Variants of a minibinder against a bacterial metal-sensitive transcriptional repressor

The starting design is a 68-residue minibinder that rests its second and third helices against a largely helical surface of a bacterial metal-sensitive transcriptional repressor.

Target: MKTSFTGETMAKEGKEKAASKKTCTRCQYKHTPRGEASVRALHSRLNRIIGQLNGIKSMLDENRYCGDVLIQVSAAESAFRTFGYMILRDHLESCVTEEIKKGNTKIIDETMRLIERLQ

Starting design: GIPFRGMEFKTPEELVDYLENAEEPMTAKELGSAIQSVLADPALDNDEKAEGVIQVGLVVIQSEIDNR

Structure prediction before any mutation:
Amino acid sequence: MKTSFTGETMAKEGKEKAASKKTCTRCQYKHTPRGEASVRALHSRLNRIIGQLNGIKSMLDENRYCGDVLIQVSAAESAFRTFGYMILRDHLESCVTEEIKKGNTKIIDETMRLIERLQ
Amino acid sequence: GIPFRGMEFKTPEELVDYLENAEEPMTAKELGSAIQSVLADPALDNDEKAEGVIQVGLVVIQSEIDNR
């Protein structure tokens, strides 16, 4: 019973995303898709962060010393911040660059807000 | 010109050279200000503005990624 729950759902979603959403004119989707190597690098970093979070959950289940847990929380925060800067770099080098070349400098207001959120 | 920290730079390249050699690292507020100063410079065309924004932004962004 448990195993059929997860496999079927994931396969269906993967097909639909690949077929219908490669390019979108709205701001919800990247105008220029990432290359496969870039996606793999981002996924690898996210998988490491997920592992760190699972480790924290295990430490709580084991009633580990709060100081040790806080050290791991700090490491996870640092990892998320680095990942955020990698996403910001992609945004700056692609969408922002393209809009500035077209003379659309209003995109920079949104970009400035994004930069402030990572600081 | 491109105003930053009370100075004025003729090109984004001059500003980047200053930022890479400055004793005081650029803060988050300063990054936004520097980018807006590049965009406001009437001597730069849109391609030059885009390249300048990239170069200025990467001074901080790439350092944060590399220091991970």

On binder helix 2, A28, L31, I35 and L39 cover target I100, I108, M112, I115 and Q119. Helix 3 runs from target K101 past L92 and R89 to Y85, and the binder's last residue, R68, reaches target T82. All structures and changes in binding here are computed, and none has been checked by experiment.

The first candidate is I65Y, at a helix 3 isoleucine lying against target Y85, M86 and R89. Predicted affinity turns out lower than for the starting design, which remains the incumbent. The variant cannot be placed reliably, so crowding by the larger ring is only a guess.

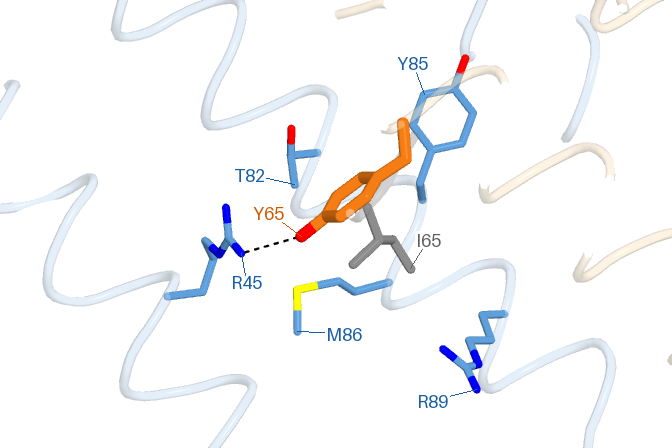
I65Y near target Y85, M86 and R89, with the old side chain gray, the new one orange and target residues blue. In every panel, a dashed line is a polar contact in that particular model; the text counts only contacts that most of the models share.

K49V+I61V changes a lysine that grazes target I100 and an isoleucine seated among target Y85, L88 and R89. With both in place, the target is predicted to be engaged worse than by the incumbent. No dependable pose emerges. Shortening I61 may loosen the packing, though K49V could contribute.

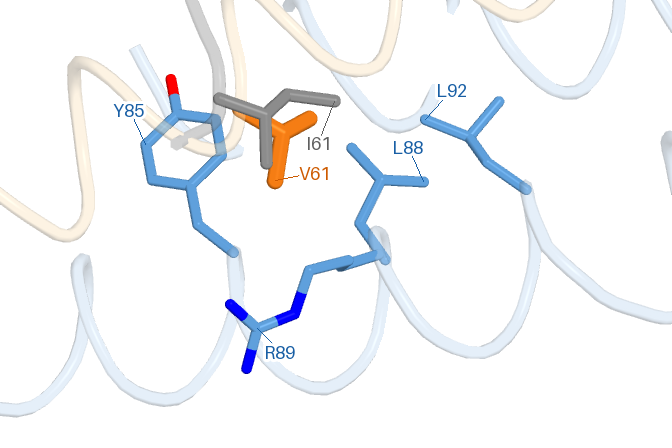
I61V among target Y85, L88, R89 and L92.

In L39W+D47Y, the original leucine contacts target I100 and I108, while the aspartate only skims target K101. The pair is computed to destabilize the complex. Its binding geometry is uncertain; tryptophan may be too bulky here, but the two effects cannot be separated.

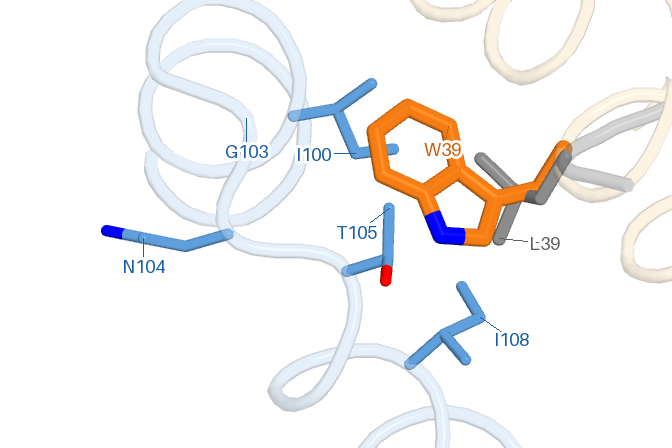
L39W, laid onto the earlier design's pose, near target I100, T105 and I108.

A50D replaces a helix 3 alanine tucked against target I100 and K101. Predicted affinity comes out lower. There is no trustworthy pose, but partly burying a carboxylate plausibly costs more than the nearby lysine repays.

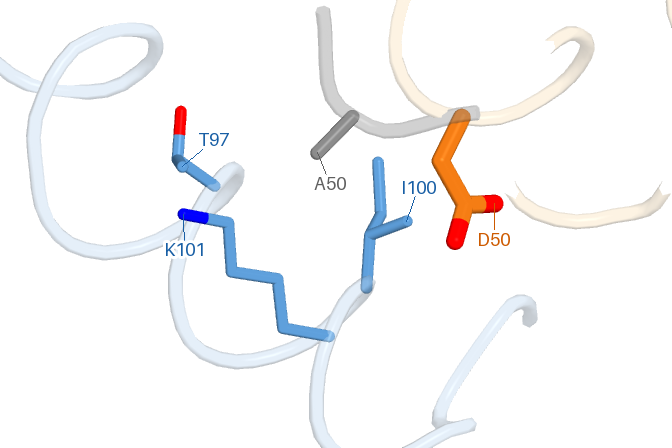
A50D beside target T97, I100 and K101.

Q62A+R68P alters a glutamine hydrogen-bonded to target R89 and the arginine on target T82. In the model, this candidate engages the target about as well as the incumbent, which is kept. A62 has no lasting contact, P68 brushes target S78 and T82, and binder I65 leaves target R89. The lost interactions appear dispensable, unless the swaps offset each other.

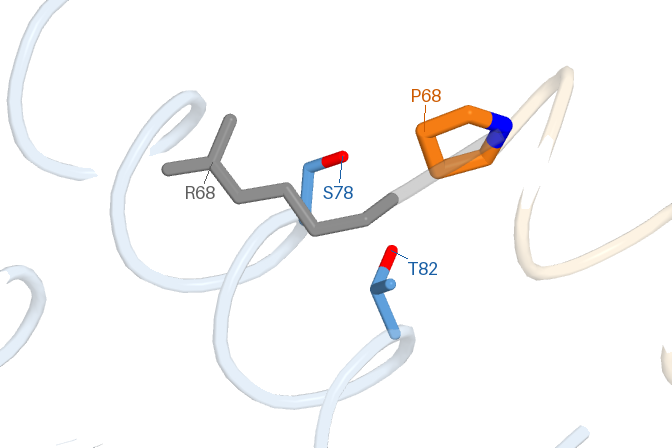
R68P near target S78 and T82, with the old binder laid onto the new pose.

L31S changes the helix 2 leucine that leans on target I115. The predicted outcome is a less stable complex. No clear pose is found, but a small polar serine would presumably leave that hydrophobic surface poorly covered.

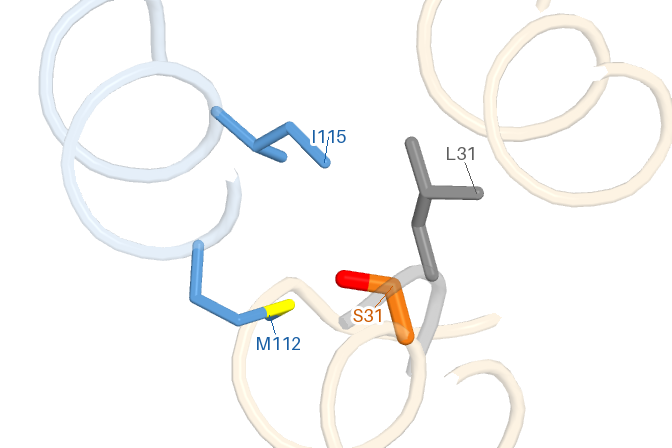
L31S beside target M112 and I115.

G57M adds a side chain where helix 3 scarcely meets target L92. Computed affinity is essentially unchanged, and the incumbent stays. M57 reaches target L92, I108 and T111, and binder V53 and L58 gain packing, but contacts with target Q119, I100 and K101 are lost elsewhere. The gains and losses may cancel.

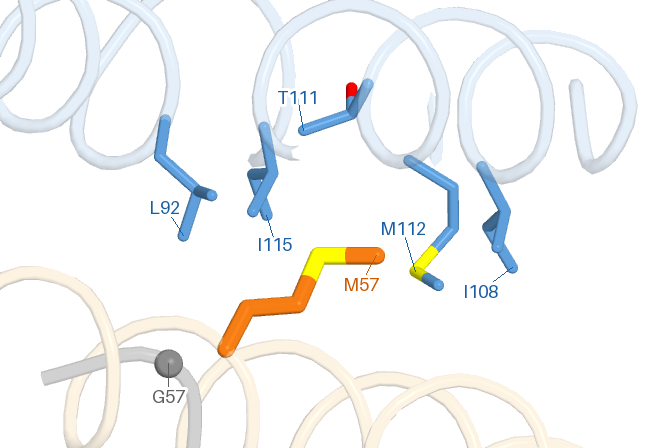
G57M among target L92, I108 and T111.

A28V+R68Q changes both the alanine on target Q119 and the arginine on target T82. With these swaps, modelled engagement is better, and the candidate becomes the incumbent. V28 still meets target Q119, while Q68 only brushes target S78 and T82. Binder L31 and I54 lose their packing against target I115 and L92, respectively. These contacts do not explain the gain or show which swap supplies it.

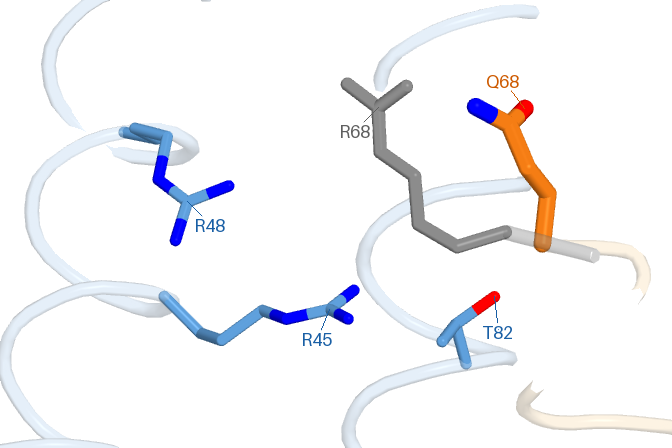
R68Q near target R45, R48 and T82.

V60F changes a helix 3 valine that has no consistent contact with the target. The swap is predicted to stabilize the complex greatly and is carried forward. F60 lies against target I115, binder E64 gains hydrogen bonds to target Y85 and Q119, and binder I54 returns to target L92, although some packing at target E93, T97 and I100 is lost. The ring probably spans a gap that valine cannot, burying more hydrophobic surface.

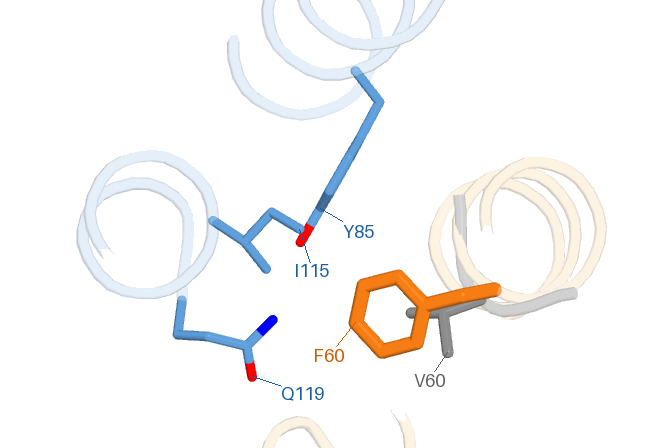
V60F near target Y85, I115 and Q119.

D47W replaces the aspartate at the fringe of target K101. Predicted affinity turns out lower than the incumbent's. W47 does rest against that lysine, so added contact is not enough. An acid may suit this spot better, near a positive charge and early in the helix.

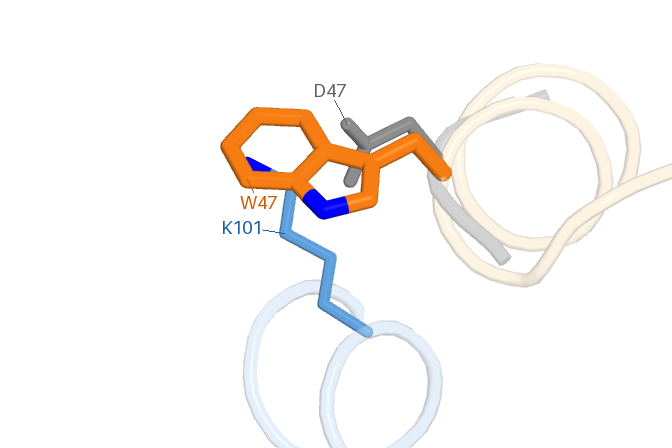
D47W beside target K101.

E64S shortens the glutamate that lies on target Y85 and hydrogen-bonds to it and to target Q119. With serine in place, the target is predicted to be engaged better, and the swap joins the incumbent. S64 keeps the packing but neither bond. Binder L31 regains target I115, binder A50 regains target T97, and binder Q68 bonds to the backbone of target S78. The smaller residue may let the whole helix settle more favorably.

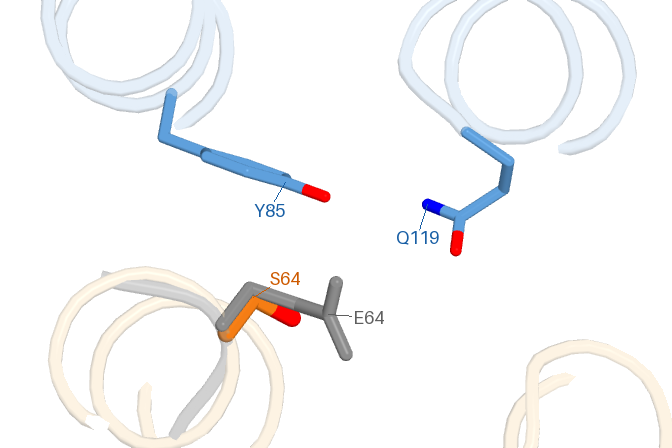
E64S near target Y85 and Q119.

G32V+Q68K changes a helix 2 glycine that hardly reaches target M112, plus the terminal glutamine, which now hydrogen-bonds to target S78 and T82 and lies against R81. The computed outcome is a strongly destabilized complex. Binder V32 and I35 both gain packing with target M112, while K68 keeps only a bond to target S78, no longer to its backbone. Crowding at position 32 or the thinner polar network could be responsible.

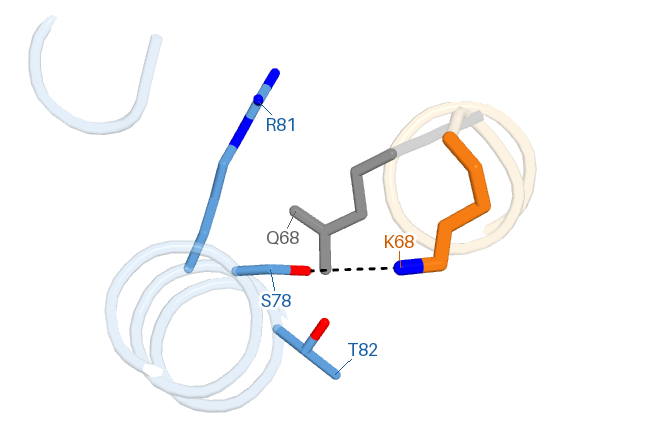
Q68K beside target S78, R81 and T82.

A50M+Q68W replaces the same glutamine and the alanine nestled among target T97, I100 and K101. Predicted affinity is far lower. M50 meets target I100 and T105, and W68 lies on target T82 without hydrogen bonds. Helix 3 gains some packing while helix 2 loses contacts with target T105, I108 and I115, suggesting that bulk at one or both sites shifts the binder.

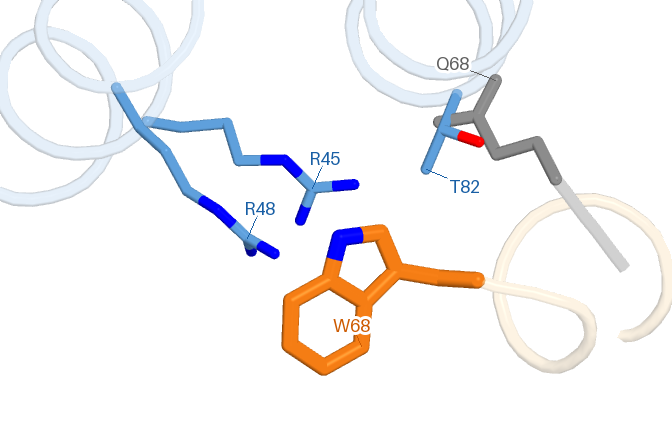
Q68W near target R45, R48 and T82, with the old binder laid onto the new pose.

L39K changes the leucine now resting on target I100 and T105. With lysine there, modelled engagement is far worse than the incumbent's. K39 contacts target T105 and I108 and forms a salt bridge with target D109, but leaves I100. Binder V28, A50 and Q68 also lose contacts. The new ion pair apparently cannot make up for the disturbed hydrophobic fit.

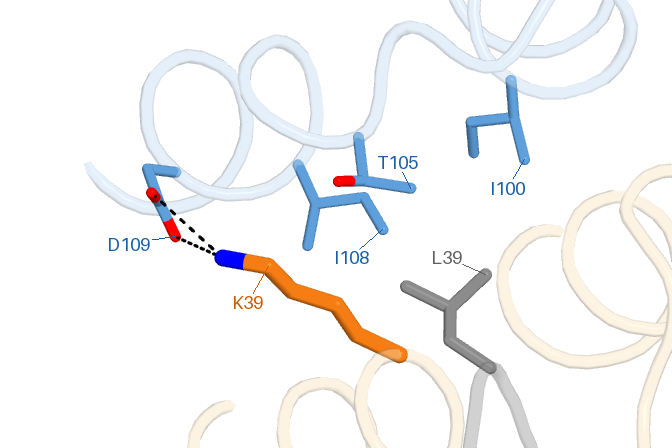
L39K among target I100, T105, I108 and D109.

S64W+I65V changes neighbors that both touch target Y85, the isoleucine also reaching target T82. The pair is predicted to destabilize the complex severely. W64 spreads over target Y85, I115, L118 and Q119, but V65 loses target T82, binder L31 leaves target I115, and binder Q68 loses contacts with target S78. Tryptophan may act as a wedge, valine may be too short, or both.

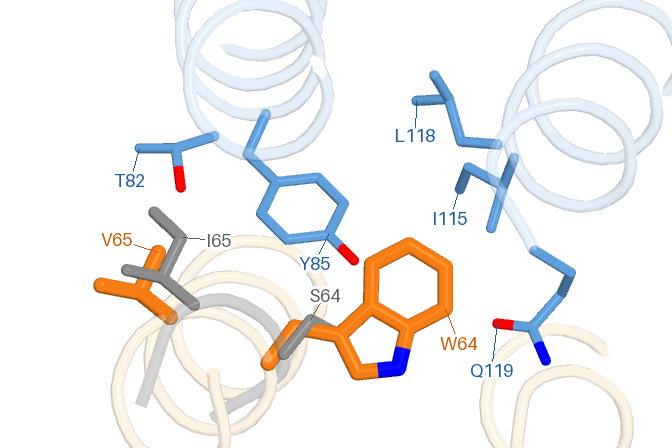
S64W+I65V near target T82, Y85, I115, L118 and Q119.

V28E+I65V pairs the same isoleucine swap with a change to the valine now covering target I115 and Q119. Computed affinity turns out far lower. E28 keeps target I115 but sits close to the like charge of target E116, and V65 again touches only target Y85. Repulsion is plausible, yet both candidates containing I65V fare badly and lose binder L31's contact with target I115, so the shared swap may matter too.

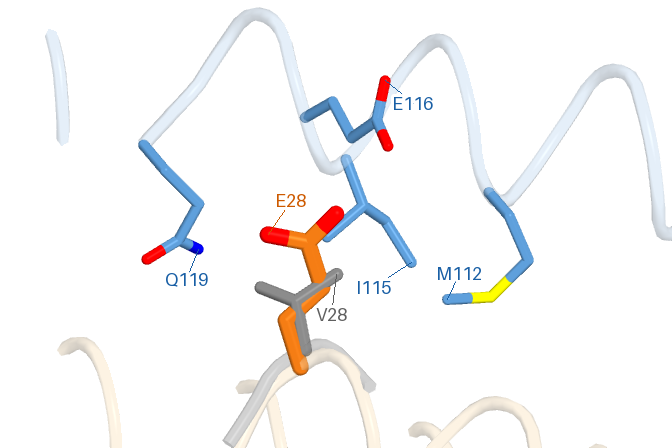
V28E near target M112, I115, E116 and Q119.

The best design of the series carries A28V+V60F+E64S+R68Q. It has a confidently modelled interface and is predicted to bind far better than the start.

Final design: GIPFRGMEFKTPEELVDYLENAEEPMTVKELGSAIQSVLADPALDNDEKAEGVIQVGLVFIQSSIDNQ

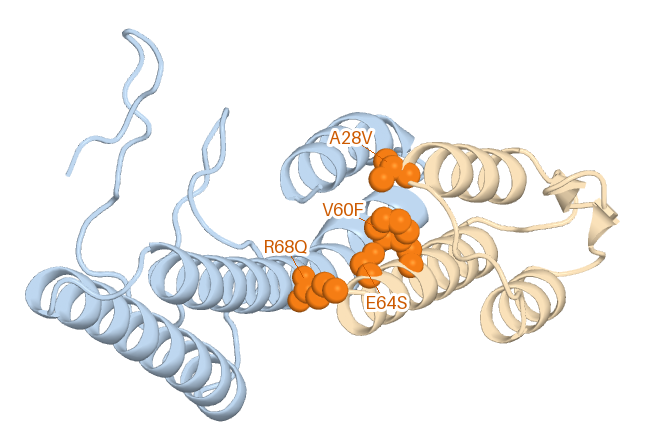
The final complex, with the target pale blue, the binder pale orange and side chains that differ from the start as orange spheres.

The predictions favor a binder that presents a close-fitting hydrophobic face across two helices. On helix 2, aliphatic residues at 28, 31, 35 and 39 cover target I100, I108, M112 and I115. On helix 3, V53, I54, L58, I61 and I65 follow the target from I100 back to T82. The clearest single gains come from phenylalanine at binder position 60, reaching target I115, and a small serine at 64, beside target Y85. Alanine is preferred at 50, and glutamine at 68 offers hydrogen bonds to target S78 and T82, though the evidence at 28, 61 and 68 comes only from paired swaps.

The same predictions argue against serine at binder position 31, lysine at 39, aspartate at 50 and large aromatics at 47 or 65. Less certainly, they disfavor an acid at 28, extra bulk at 32, 39, 50 or 64, shorter side chains at 61 or 65, and lysine or tryptophan at 68. An added contact or salt bridge seems to help only when the rest of the interface still fits.